The target is a RidA family protein from Hyphomicrobiales.

Target sequence: MPRTIIATEAAPATPPSYSQAVKAAGLIFVSGTAPIDPATGQLVKGPVQVQVAQCLRNISAILVAAGSSLEKAASATLIVADEGDFAGANEEWLKWFPDNLPARQGAKMPVRIADMKVSIAMIAEA

Starting binder: GSSREPVRVSLYPDEKEKELWVVVEYPDGTADIEVGPLDPEIVKKHVEAAEKLKKEKGVDVSIR

Predicted complex (target, then binder):
């Protein structure tokens, strides 16, 4: 099946170098998604739990635009700026995924981005 | 108010910055986000308002 580029104004715009998501091979590949409020275009500067929630709202909007949902998450990458925020990120994650847990990997951000504590990438079933 | 009813209210205390973050989520996936001081009386008022919404409208409430 051909690839479908997913773009929605209900989630933050991406830089010109990649898509919000791509639908291919029965899956939806969601790019690393920042905790930006799509209504204001601004980073939500809260504790890591608030930022995880915003990342997941943004990913949910992208998945819905692709005909899917967060309940169909299969894999995720939880990307933190500081390792001290991992526990708080995990705390919020478990509120969103109390069961049917997707596979998950962790990473450190390659560069410091002011006030950004977390971003999340995801693969979901179509 | 509004005819748009929230589906979830989440309260996030931030002890490091001494702030309370209040996030009200709606059925369309949008949210209203407020931040104020982490003060026991302010927290109590937000908790009471959230619990009233839970009781009266069935809103999901998350308090950390």
């Amino acid at each position: 099946m051909p690839r479908t580029i997913i773009a929605t104004e209900a989630a933050p715009a991406t830089p010109p170098s990649y898509s919000q998501a791509v639908k291919a091979a029965g899956l939806i590949f969601v790019s690393g998604t920042a905790p930006i409020d799509p209504a204001t275009g601004q980073l939500v500067k809260g504790p890591v739990q608030v930022q995880v929630a915003q990342c997941l709202r943004n990913i949910s909007a992208i998945l819905v635009a692709a005909g899917s949902s967060l309940e169909k998450a299969a894999s995720a990458t939880l990307i933190v700026a500081d390792e001290g925020d991992f526990a708080g990120a995990n705390e919020e994650w478990l509120k969103w995924f109390p069961d049917n847990l997707p596979a998950r990997q962790g990473a450190k951000m390659p560069v410091r981005i002011a006030d950004m504590k977390v971003s999340i990438a995801m693969i979901a079933e179509a | 108010g509004s005819s748009r009813e929230p589906v979830r209210v989440s309260l996030y205390p931030d002890e490091k910055e001494k702030e309370l973050w209040v996030v009200v989520e709606y059925p369309d996936g949008t949210a209203d986000i407020e931040v104020g001081p982490l003060d026991p009386e302010i927290v109590k008022k937000h908790v009471e308002a959230a619990e009233k919404l839970k009781k009266e409208k069935g809103v999901d409430v998350s308090i950390r």

All structures and binding outcomes here are predicted from modeled complexes rather than measured.

## Step 1: E25D

The binder's Glu25, on its second strand, lies against target Arg57 and forms a salt bridge with it. With E25D, the complex is predicted to hold about as well as before. Asp25 gives up the close packing but keeps the bridge, which may be what counts here. The starting design remains the current lead.

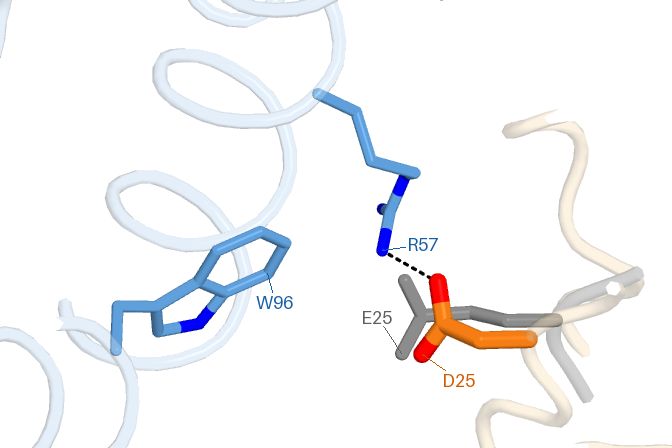
E25D beside target Arg57 and Trp96, with the old side chain gray, the new one orange and target residues blue. Each close-up shows one of several predicted models, with close polar atoms joined by dashes; some don't hold up in repeat predictions, and the text doesn't count them.

## Step 2: R64D

Arg64, the binder's last residue, pairs with target Glu92 but also presses against the similarly charged Lys95. If R64D were made, predicted binding would probably be greatly improved. Asp64 reverses the arrangement, bridging to Lys95 while sitting near Glu92. Both versions mix attraction with repulsion, so I infer that a short acid paired with Lys95 is the better compromise. R64D joins the current lead.

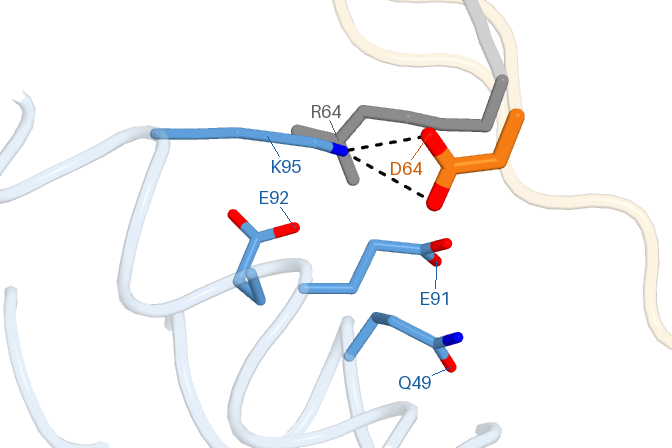
R64D with target Gln49, Glu91, Glu92 and Lys95.

## Step 3: S62F

Binder Ser62, on the fourth strand, hydrogen-bonds to target Lys95. Predicted binding after S62F: tentatively about the same. Phe62 rests against the lysine instead, perhaps trading the polar bond for a nonpolar contact of similar value. Ser62 stays.

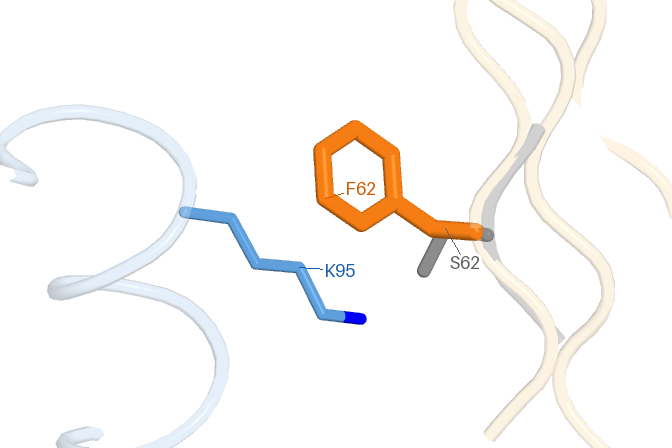
S62F next to target Lys95.

## Step 4: A31N

Ala31, on the binder's third strand, tucks against target Arg57. It would seem that A31N leaves predicted affinity far lower. The variant has no reliable docked position, so its contacts can't be read. A larger, polar side chain may simply not fit where the methyl group does. Ala31 stays.

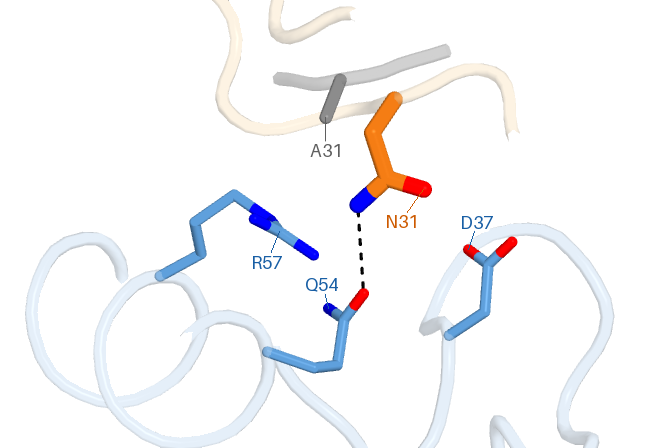
A31N with target Asp37, Gln54 and Arg57.

## Step 5: E25D

This swap returns with Asp64 now in place, and binder Glu25 touches target Trp96 as well as bridging to Arg57. Owing to E25D, the modeled complex strengthens. Asp25 retains only the salt bridge, and binder Arg8 is no longer close to target Lys95. Relief of that repulsion may help, though the link is uncertain. A neutral swap can evidently matter in another background, and E25D enters the current lead.

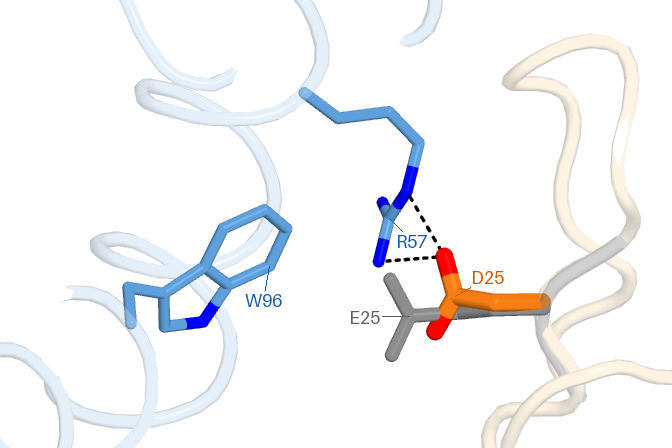
E25D with target Arg57 and Trp96.

## Step 6: D64E

Binder Asp64 bridges to target Lys95, close to the acidic Glu91 and Glu92. If D64E were made, binding would be expected to suffer badly. Glu64 has the same partners, so the contacts don't explain the drop. Possibly the extra methylene places the charge less well among the target's acids. Asp64 stays.

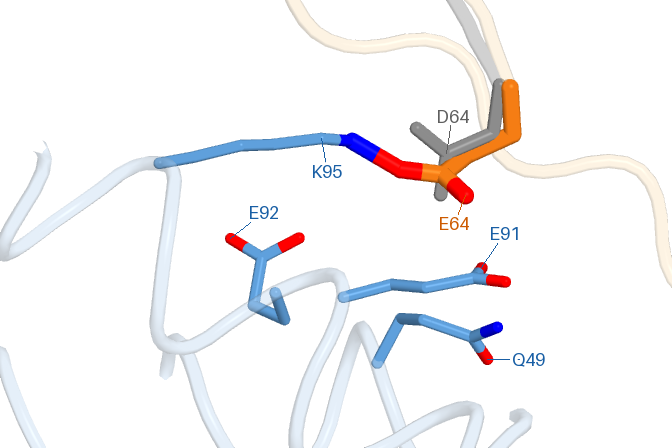
D64E among target Gln49, Glu91, Glu92 and Lys95.

## Step 7: D14L

Asp14, on the binder's first strand, sits against Pro47 in a target loop. Predicted binding after D14L: tentatively much reduced. No trustworthy binding arrangement emerges. Leucine looks like a natural neighbor for proline, but aspartate may do something else, such as supporting the binder's local shape. Asp14 stays.

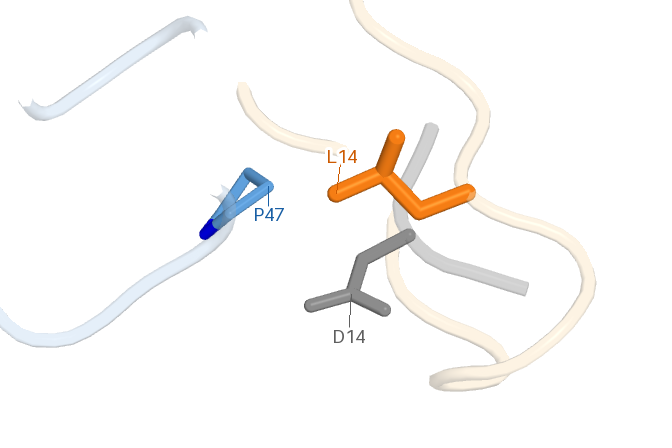
D14L beside target Pro47.

## Step 8: Y12H

Tyr12, also on the binder's first strand, covers target Gln49, Val50 and Glu92 and hydrogen-bonds to Glu92. It would seem that Y12H leaves computed affinity much lower. His12 still meets Gln49 and Val50 but loses Glu92 entirely, probably for lack of reach. Binder Arg8 gains a hydrogen bond to the backbone of target Lys95, and binder Ser62 settles against that lysine, without making up the loss. Tyr12 stays.

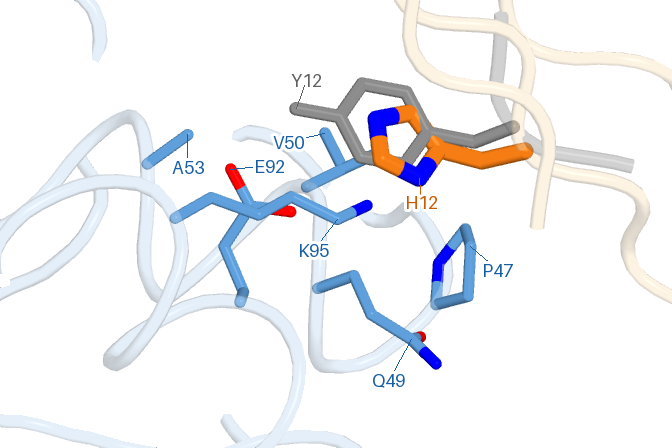
Y12H with target Pro47, Gln49, Val50, Ala53, Glu92 and Lys95.

## Step 9: Y12F

This swap removes just the hydroxyl of binder Tyr12, its hydrogen-bonding link to target Glu92. Owing to Y12F, the complex is predicted to weaken sharply. Phe12 still touches Gln49, Val50 and Glu92. Together with the histidine result, this suggests that the hydrogen bond matters and a ring alone is not enough. The current lead keeps tyrosine.

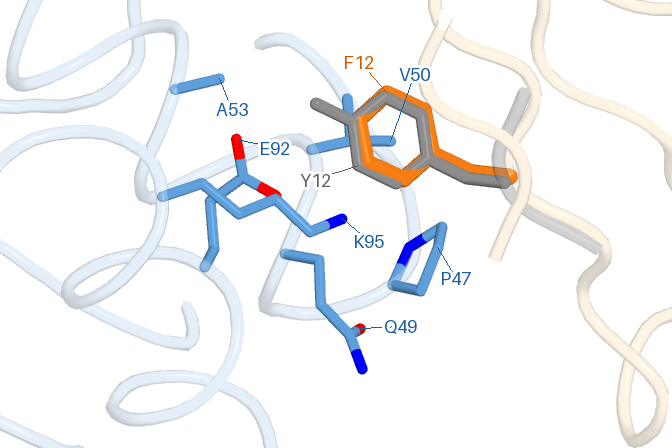
Y12F with target Pro47, Gln49, Val50, Ala53, Glu92 and Lys95.

## Step 10: W21E

Trp21, on the binder's second strand, spreads across the target's Val44, Lys45, Gly46 and Pro47 loop and reaches Val50. If W21E were made, modeled binding would probably be severely compromised. The variant can't be placed on the target with confidence. Glutamate presumably fails to replace a broad indole on this mostly nonpolar surface, even with Lys45 nearby. Trp21 stays.

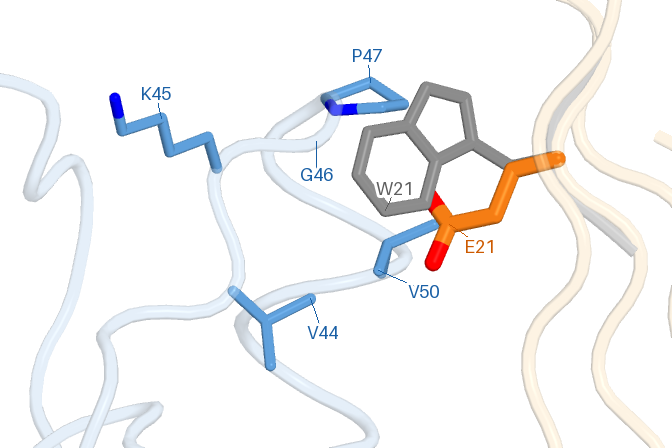
W21E laid onto the earlier design's pose, with target Val44, Lys45, Gly46, Pro47 and Val50.

## Step 11: R8W

Arg8, on the binder's first strand, only grazes target Lys95. Predicted binding after R8W: tentatively improved. Trp8 lies against both Lys95 and Trp96, while binder Ser62 switches from hydrogen-bonding with Lys95 to simple contact. The likely benefit is an uncharged ring that suits both the lysine's hydrocarbon stem and the target's tryptophan. R8W joins the current lead.

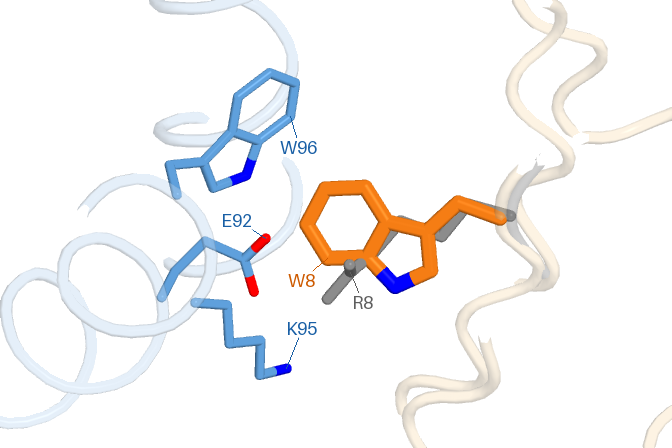
R8W with target Glu92, Lys95 and Trp96.

## Step 12: D64Y

Binder Asp64 still holds its salt bridge to target Lys95, near Glu92. It would seem that D64Y leaves expected affinity far lower. Tyr64 touches target Gln49 and Glu91 and hydrogen-bonds to Glu92, but the bridge is gone. Since glutamate keeps the bridge and also does poorly, both charge and short length appear to matter. Asp64 stays.

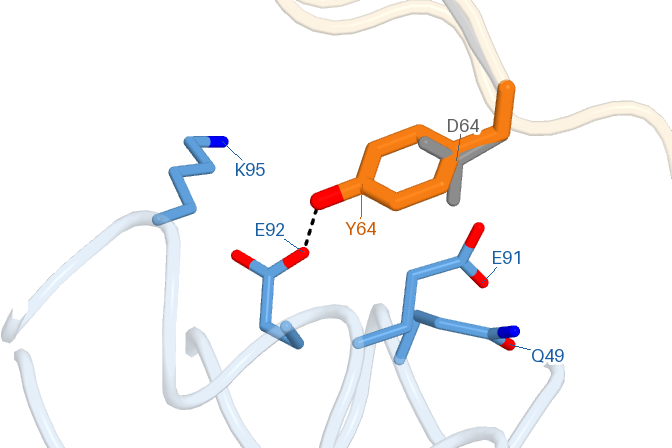
D64Y with target Gln49, Glu91, Glu92 and Lys95.

## Step 13: D14F

Binder Asp14 touches only Pro47 on the target. Owing to D14F, the computed complex weakens considerably. Phe14 extends to target Gln49 and Val50 as well, and binder Glu17 now meets Pro47, while binder Ser62 loses target Lys95. The bulky ring may shift how the binder sits, and the added contact brings no predicted benefit. The swap is dropped.

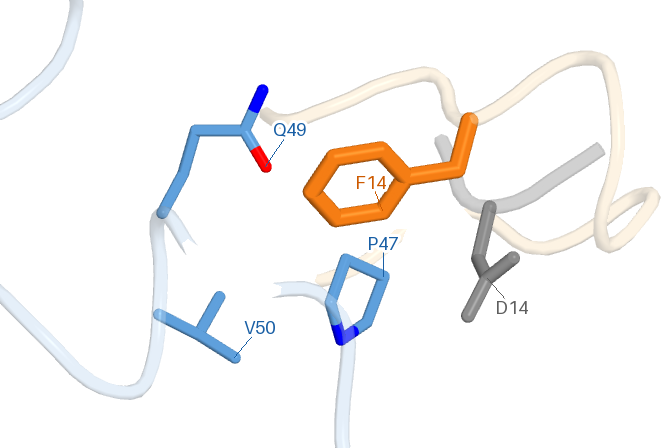
D14F with target Pro47, Gln49 and Val50.

## Step 14: Y12F

With Trp8 now present, binder Tyr12 still touches target Gln49, Val50 and Glu92 and hydrogen-bonds to the last. If Y12F were made here, predicted binding would probably be heavily impaired. This time no dependable pose is found. The new tryptophan apparently doesn't make the hydroxyl dispensable, and Tyr12 stays.

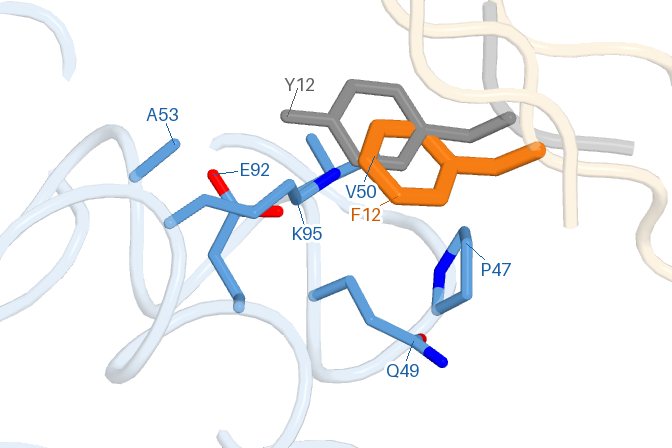
Y12F among target Pro47, Gln49, Val50, Ala53, Glu92 and Lys95.

## Step 15: D14E

This swap lengthens binder Asp14, next to target Pro47, without changing its charge. Modeled binding after D14E: tentatively far weaker. Glu14 also touches Pro47, so the contacts offer no explanation. With leucine and phenylalanine faring poorly too, my guess is that aspartate's particular size and geometry matter. Asp14 stays.

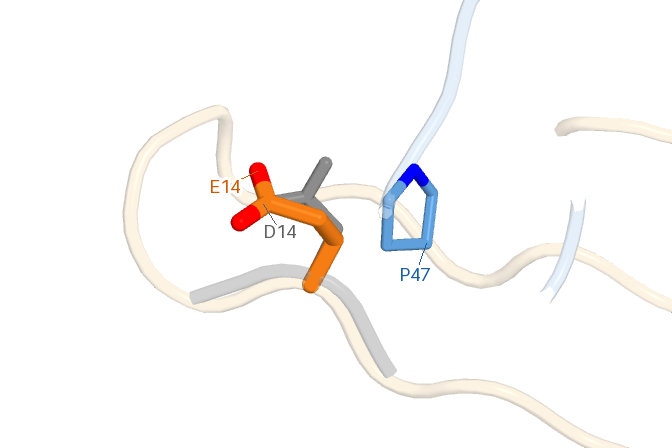
D14E beside target Pro47.

## Step 16: P37D

Pro37, on the binder's third strand, has no consistent contact with the target. It would seem that P37D leaves predicted affinity roughly where it was. Asp37 of the binder finds no lasting partner either, which probably explains the indifference. The current lead is unchanged.

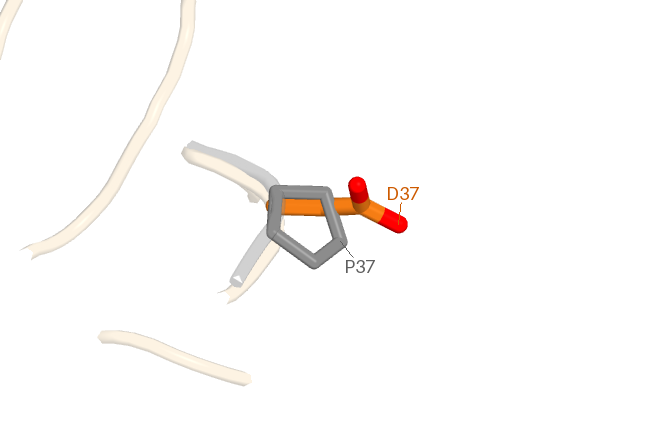
P37D, with no target residue close enough to be drawn.

## The resulting design

The best design overall carries R8W+E25D+R64D. It is predicted to bind far better than the start, with a confidently modeled interface.

Final binder: GSSREPVWVSLYPDEKEKELWVVVDYPDGTADIEVGPLDPEIVKKHVEAAEKLKKEKGVDVSID

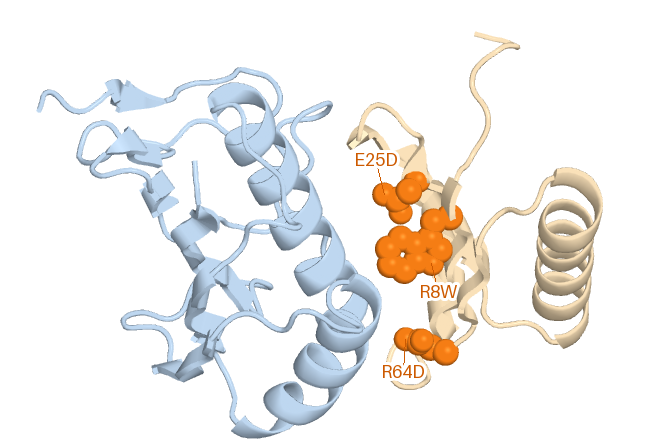
The whole final complex, with the target pale blue, the binder pale orange and side chains that differ from the start as orange spheres.

The predictions favor three aromatic anchors on the binder: Trp21 across the target's Val44 to Pro47 loop, Tyr12 over Gln49 and Val50 with its hydroxyl bonded to Glu92, and Trp8 against Lys95 and Trp96. They also favor short acids, with binder Asp25 pairing with target Arg57, Asp64 pairing with Lys95, and Asp14 sitting beside Pro47. Binder position 31 seems best kept small next to Arg57. Binder Ile33 touches target Val44 but is untested, while positions 62 and 37 each tolerate the swap tried.

The models argue against binder arginines near target Lys95, removing the Tyr12 hydroxyl, putting an acid in place of Trp21, and enlarging Asp14 or Asp64, even to glutamate.